# Mutating a minibinder against CheX

A proline, the second of two in a row, sits at the heart of this binding site, leading into a strand with a helix alongside. It belongs to the chemotaxis protein CheX, from an unclassified member of the Armatimonadota.

The target sequence, which may be one domain of the protein: MKVEFVAPFAEATSAVAEMMMGAKPTRGQLSAKPELFTALPVNILCGVNGDLEGLVMYSMSKDTALAIASLMMGAPSRVFDQLVASAISELGNMITGSSSSIFAGQGVICNITPPTLVRGNSIRISTFNTPTLVIPLIFEGVGQIEVNVSLRDTKIALAAA

The starting binder, 75 residues long: RERVRFEFDEEEDEDLSPEDRRAARRQREFLRRSRIETDDPEIEVIFLRRRSKDDDGGGFEYVRAVNFDGVFRAR

Modelled complex:
Amino acid sequence: MKVEFVAPFAEATSAVAEMMMGAKPTRGQLSAKPELFTALPVNILCGVNGDLEGLVMYSMSKDTALAIASLMMGAPSRVFDQLVASAISELGNMITGSSSSIFAGQGVICNITPPTLVRGNSIRISTFNTPTLVIPLIFEGVGQIEVNVSLRDTKIALAAA
Amino acid sequence: RERVRFEFDEEEDEDLSPEDRRAARRQREFLRRSRIETDDPEIEVIFLRRRSKDDDGGGFEYVRAVNFDGVFRAR
């Protein structure tokens, strides 16, 4: 789809992660998929509607989730429990909210759902026939978050109807 | 592959502010409209809802979904 729908999420992730974890990510190679599929076990989903519609998913390994939660809480976390789930979901919520603010500054108004955490393997999500753009964000010493964006402009998408 | 389905108890929304109720409805609509599929029989789904009645509306309430014959329900 459009790279401009992805850039606010990458920018927001960098800002929120620095604030909450004291870490700045390196951006990996942007890629595109015809559908949203993840092999990573920890996935935070946020739905988007308004001027854009679709979903955003933040995917990571269990070890990365534990490391992120440890940094956010200022104490080591060695077991994926409710505190870790809450921390990771709050991170996703803040990134998505910050992205929405960036879009609003561009005149693009969106509503964001509360996060849904899905743990498991081989998760496939389809909502529209919209390609998924993936930005890996690499936090040295912590791990990687894959930011999966499957969004379309609501006005353009309705033109086919 | 098996499609993940969701059901919700709307009475849980009675304690939420009007804004939080709208957010919860958007989450439910998003999940119902989404076609989520998996090969993993041990998939875990956790709904996180904003706590509006405790510490000044900070944080999220941890709501675990329970699988009933391929349908996830909040508990």

All structures and outcomes here are computed predictions, untested by experiment.

That proline is CheX P115. The binder's third strand runs along CheX T116 to R119, and its second strand pairs with CheX R124 and S126. Its second helix covers the target around L55 and P114, while its fourth strand meets the target helix spanning Q82 to N93. Each mutant is made from the best design so far, called the parent, and mutations always refer to the binder.

## Q27N/E42L/E44H/F47W

Binder Q27 hydrogen-bonds to CheX P114, P115 and T116, and binder F47 rests on the same threonine. Binder E42 grazes CheX R119, with which E44 forms a salt bridge. Modelled with the target, this mutant seems a weaker binder. It has no reliable pose, so the contacts cannot say which mutation is responsible.

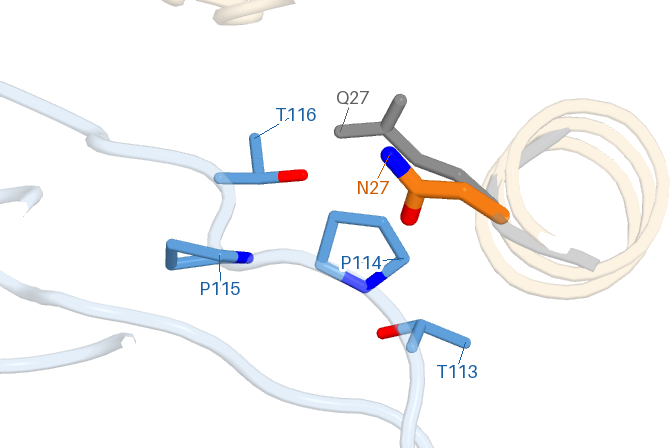
Q27N near CheX T113 to T116, with the old side chain gray, the new one orange and target residues blue. Only one of the repeated predictions is pictured each time, with dashes for its possible hydrogen bonds; a bond that most other predictions lack is treated as absent in the text.

## L48G

Binder L48, in the third strand, leans on CheX S89. The mutant is predicted to bind more strongly than the parent, and takes its place. The glycine makes a backbone hydrogen bond with CheX P115, and binder Y62 gains contacts with CheX Q82 and S86. Removing the side chain probably lets the strand settle closer and extend its pairing.

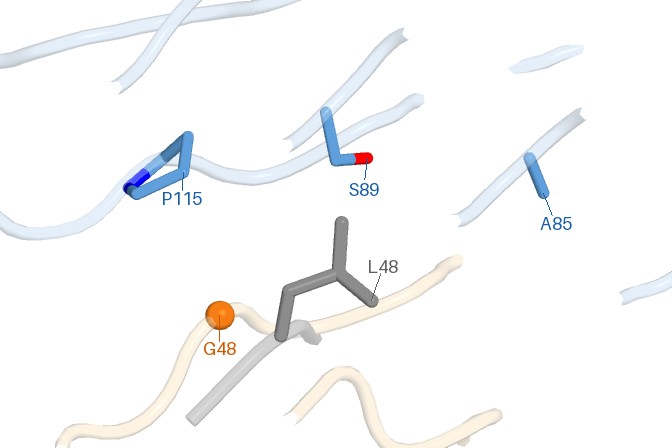
L48G beside CheX A85, S89 and P115.

## E44A

Binder E44 lies against CheX R119, held by a salt bridge and a backbone hydrogen bond. Putting alanine here loosens the parent's predicted grip. Only the backbone bond survives, suggesting that the acidic side chain adds something beyond strand pairing.

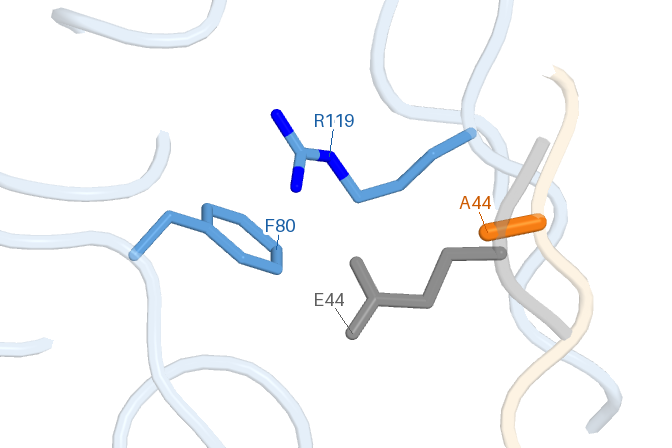
E44A with CheX F80 and R119.

## R26L

Binder R26, on the second helix, touches CheX N111. R26L appears to have little effect on predicted binding, and the parent stays. The leucine only skims CheX N49, N111 and T113, while binder I43 picks up CheX V118 and I123. Either the arginine contributes little or the changes offset each other.

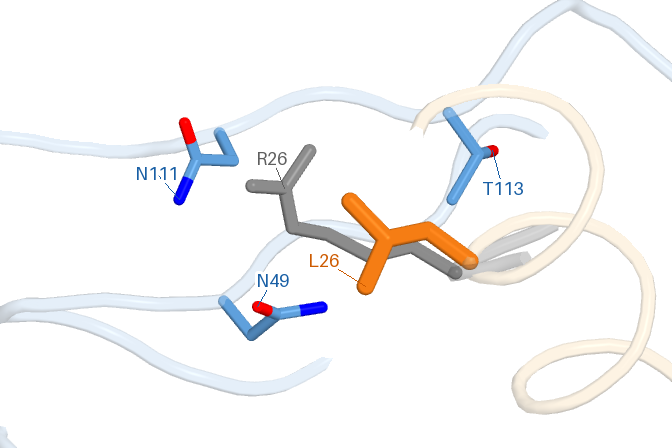
R26L near CheX N49, N111 and T113.

## F60L

Binder F60, in the fourth strand, sits against CheX N93 and P114. The prediction for F60L is a probable improvement, and it is carried forward. The leucine keeps CheX N93 and shifts onto P115, and binder I43 settles on CheX V118 and I123. A smaller hydrophobic group may fit better between the target's helix and its prolines.

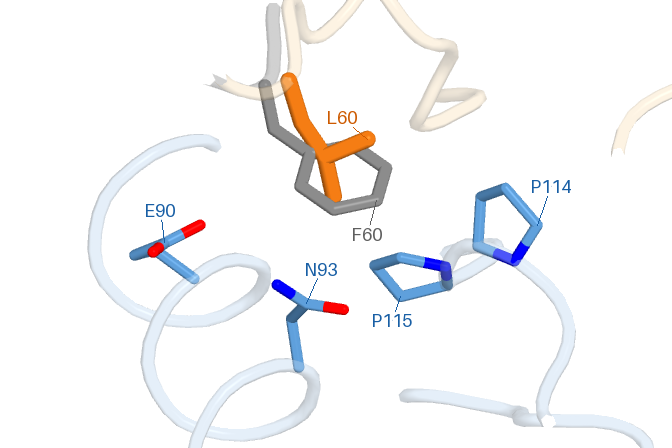
F60L among CheX E90, N93, P114 and P115.

## I46L

Binder I46 pairs backbones with CheX L117, and its side chain touches both that leucine and CheX A85. Predicted affinity for I46L is compromised. The new residue retains CheX L117 but misses A85, and binder Y62 loses CheX E90. Isoleucine's branching close to the backbone may suit this strand position better.

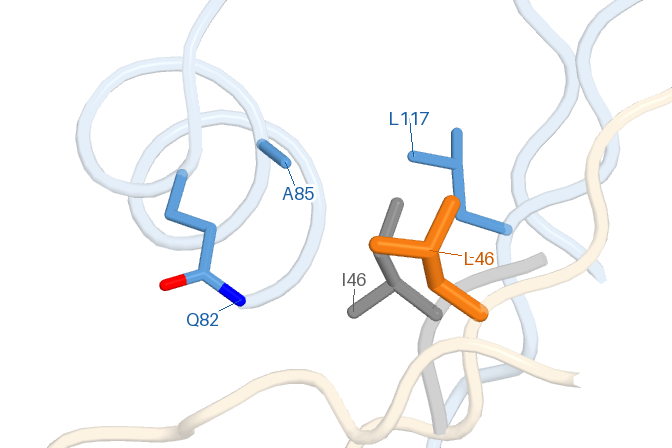
I46L beside CheX Q82, A85 and L117.

## I43D

Binder I43, in the loop before the third strand, rests on CheX V118 and I123. In the modelled complex, I43D looks like a far weaker binder. The aspartate lies against CheX G120 and I123, and binder T38 and D40 lose their hydrogen bonds to CheX N121. A charge beside this hydrophobic patch is probably costly and may unsettle the loop.

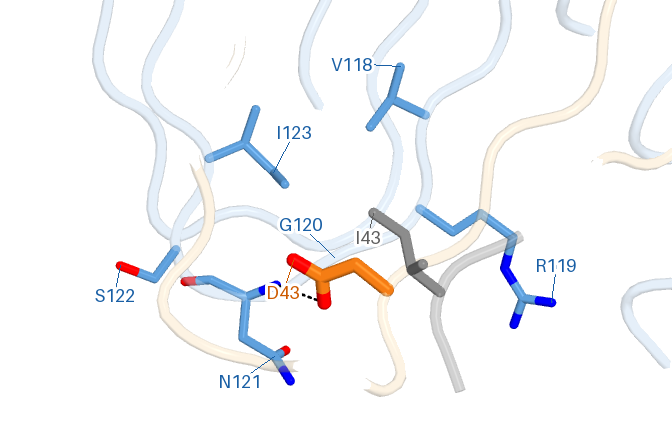
I43D alongside CheX V118 to I123.

## A23G/R26L/I43P/G48E

Binder A23 brushes CheX P114, and R26 touches CheX N111. Binder I43 covers CheX V118 and I123, while G48 bonds to the backbone of CheX P115. Compared with its parent, this mutant is predicted to be much the weaker binder.

The glutamate presses on both target prolines without making the backbone bond, and binder P43 leaves the hydrophobic patch. Either could hurt, but neither is isolated here. R26L alone makes little difference in an earlier parent.

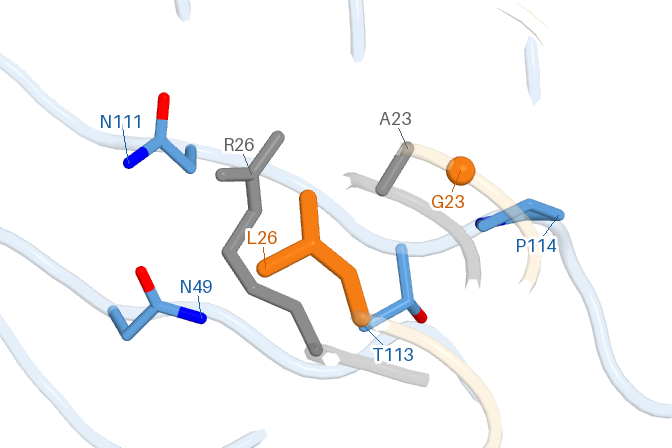
R26L and A23G near CheX N49, N111, T113 and P114.

## F47R

Binder F47 lies on CheX T116, in the middle of the paired strand. Grafting arginine onto the parent here loosens its computed grip. The arginine only grazes CheX P115, and binder L60 slips off CheX N93 and P115. This spot seems to prefer nonpolar contact to a charged group.

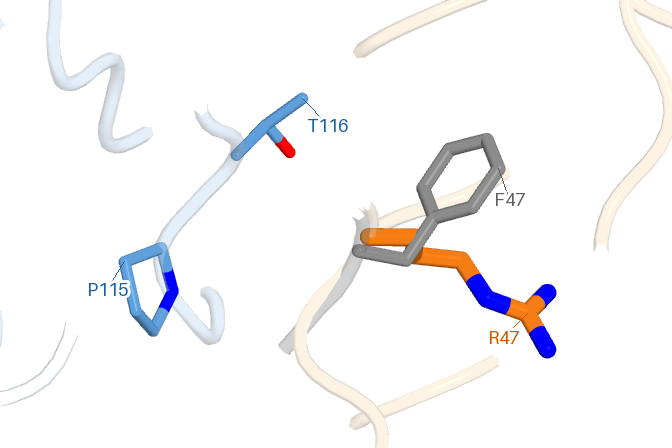
F47R beside CheX P115 and T116.

## F30Y/I43A/F47L/R50P

Binder F30 covers CheX L45, C46, G47, L55 and T113. Binder I43 touches CheX V118 and I123, F47 touches CheX T116, and R50 has no lasting partner. The computed verdict is a probable improvement, and this mutant becomes the parent.

The tyrosine gives up CheX L45 and C46 but hydrogen-bonds to the backbone of CheX V48. The new proline meets CheX P114, the leucine keeps CheX T116, and the alanine hardly reaches the target. The added hydrogen bond and proline contact are plausible gains, though the credit belongs to the whole set.

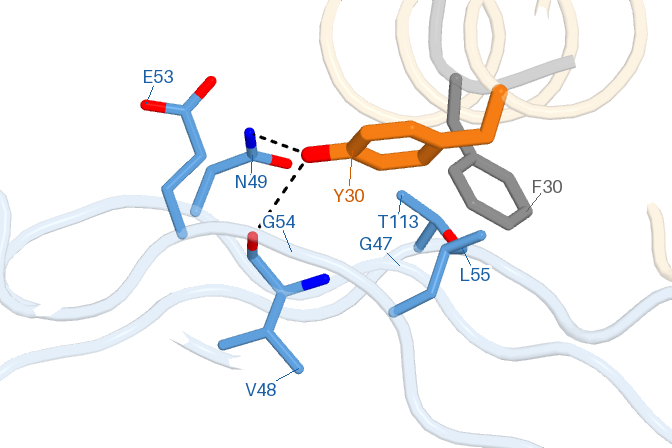
F30Y with CheX G47, V48, L55, T113 and their neighbors.

## E44D

Binder E44 still holds CheX R119 through both backbone and side chain. Shortening it to aspartate appears to impair modelled binding. The salt bridge, packing and backbone bond all remain, so the contacts do not explain the drop. Glutamate's longer reach may give better geometry.

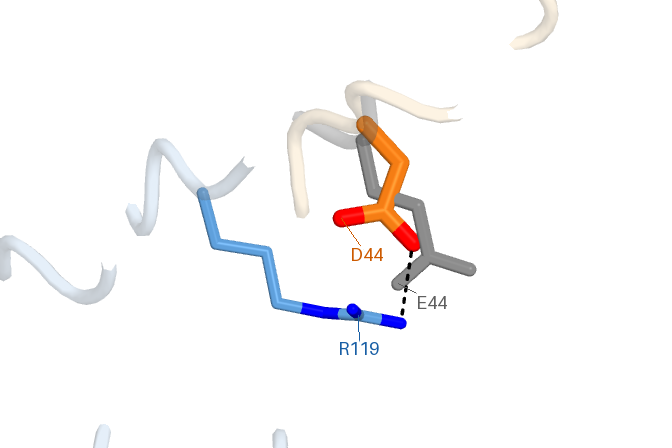
E44D beside CheX R119.

## E37Q/E44K/L47M/Y62E

Binder E37 pairs with the backbone of CheX R124, E44 with CheX R119, and L47 rests on CheX T116. Binder Y62 lies across CheX S86, S89 and E90, with hydrogen bonds to CheX Q82 and E90. Predicted affinity for the combination is severely compromised.

Backbone pairing survives, but the lysine puts a positive charge next to CheX R119, the methionine makes only glancing contact, and binder E62 has no steady hold on the helix. Repulsion from CheX R119 and E90 could both contribute.

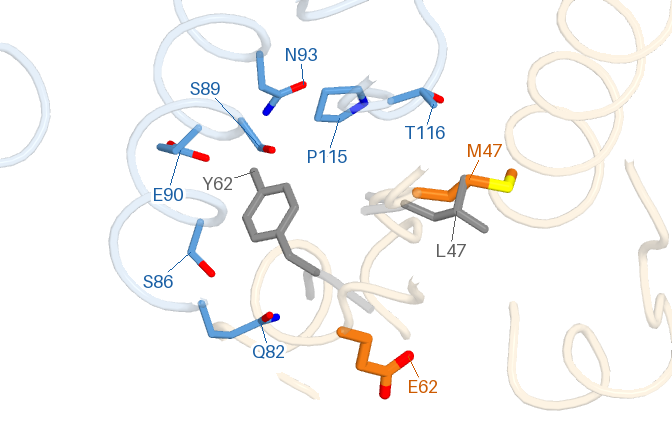
Y62E and L47M near CheX Q82, S86, S89, E90, P115 and T116.

## R35K/A43V/I46Y/Y62F

Binder R35 pairs with CheX S126, A43 skims the target near G120, and I46 holds CheX L117. Binder Y62 hydrogen-bonds to CheX E90. Modelled on the target, this mutant seems to bind more weakly.

The lysine keeps the backbone bond, the valine stays peripheral, and the new tyrosine adds contact with CheX Q82 and A85. The phenylalanine still covers the helix but cannot hydrogen-bond to CheX E90. The missing hydroxyl or the extra bulk at binder position 46 might be responsible, but the effects cannot be separated.

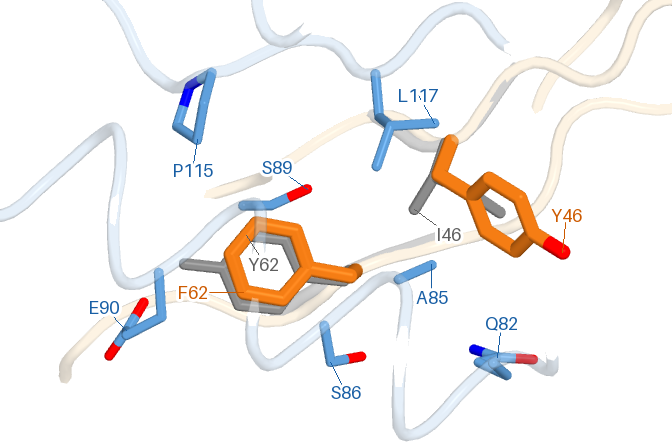
Y62F and I46Y with CheX Q82, A85, S86, S89, E90, P115 and L117.

## E44K

This mutation alone reverses the charge of binder E44, the salt-bridge partner of CheX R119. The mutant is expected to be a far weaker binder than its parent. The lysine keeps just the backbone bond. Together with the alanine and aspartate results, this suggests that both charge and length matter opposite the arginine.

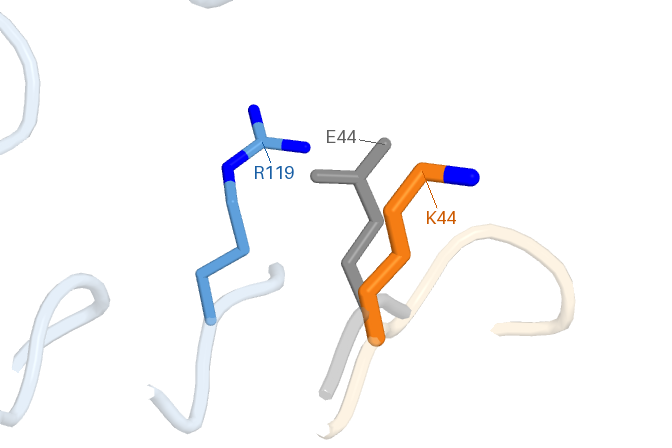
E44K beside CheX R119.

## L47E

Binder L47 sits on CheX T116. Swapping in glutamate greatly loosens the predicted grip. The new side chain leaves the threonine and only brushes CheX P115, while binder L60 loses CheX P114. Since arginine also fares poorly here, the likely problem is replacing nonpolar contact with a charge of either sign.

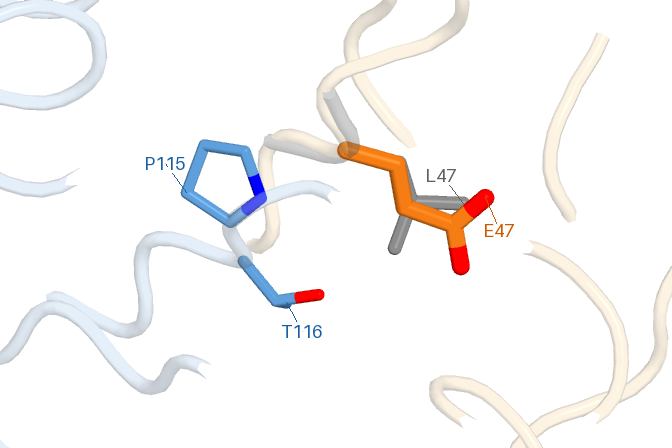
L47E near CheX P115 and T116.

## E37Y/D39I/L47A/Y62R

Binder E37 pairs with CheX R124, and D39 hydrogen-bonds to CheX S122. Binder L47 and Y62 rest on CheX T116 and the target helix, respectively. Together these mutations appear to impair computed binding severely. No dependable pose emerges, so there are no new contacts to explain the loss or assign it to one mutation.

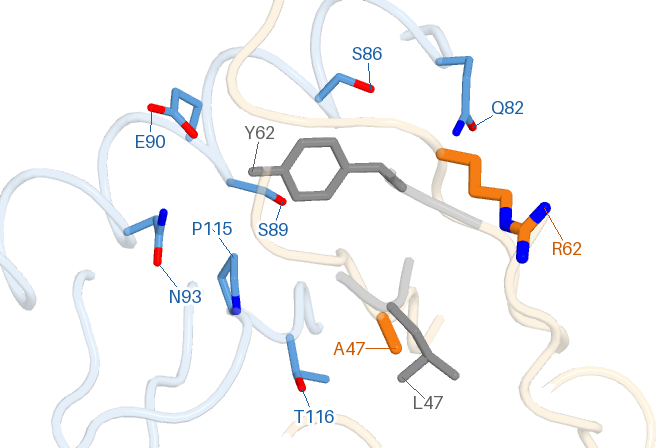
Y62R and L47A with CheX Q82, S86, S89, E90, P115 and T116.

## R1I

Binder R1 hydrogen-bonds to CheX S122 and lies against CheX R124, although both arginines are positive. The prediction for R1I is a probable impairment, so the parent stays. The isoleucine finds no stable contact. The arginine's interactions apparently outweigh the cost of a like charge nearby.

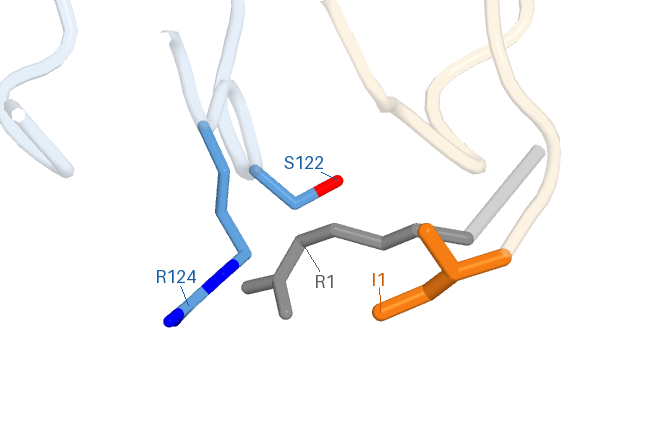
R1I near CheX S122 and R124.

## The resulting design

The best design overall carries F30Y/I43A/F47L/L48G/R50P/F60L. It is predicted to bind far better than the starting design, and its interface is modelled with confidence.

Its sequence: RERVRFEFDEEEDEDLSPEDRRAARRQREYLRRSRIETDDPEAEVILGRPRSKDDDGGGLEYVRAVNFDGVFRAR

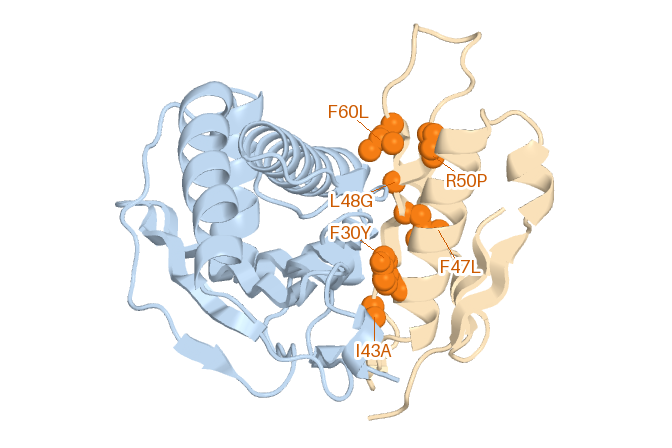
The whole final complex, with CheX pale blue, the binder pale orange and side chains that differ from the start as orange spheres.

## What CheX wants from a binder

The predictions favor a binder strand paired along CheX P115 to R119. On that strand they favor glutamate at 44 to meet the arginine, isoleucine at 46 against CheX L117, leucine or phenylalanine at 47 over CheX T116, and glycine at 48 for the backbone bond to CheX P115.

Around the strand, they favor leucine at binder position 60 beside the target's prolines, and arginine at 1 near CheX S122. Tyrosine at 62 along the target helix, tyrosine at 30 reaching the backbone of CheX V48, and proline at 50 against CheX P114 also look useful, though that evidence comes only from combined mutations.

The modelled results argue against a charge at binder position 47, aspartate at 43, and a neutral or especially a positive residue at 44. Even conservative swaps deserve care on the paired strand, where both E44D and I46L weaken predicted binding.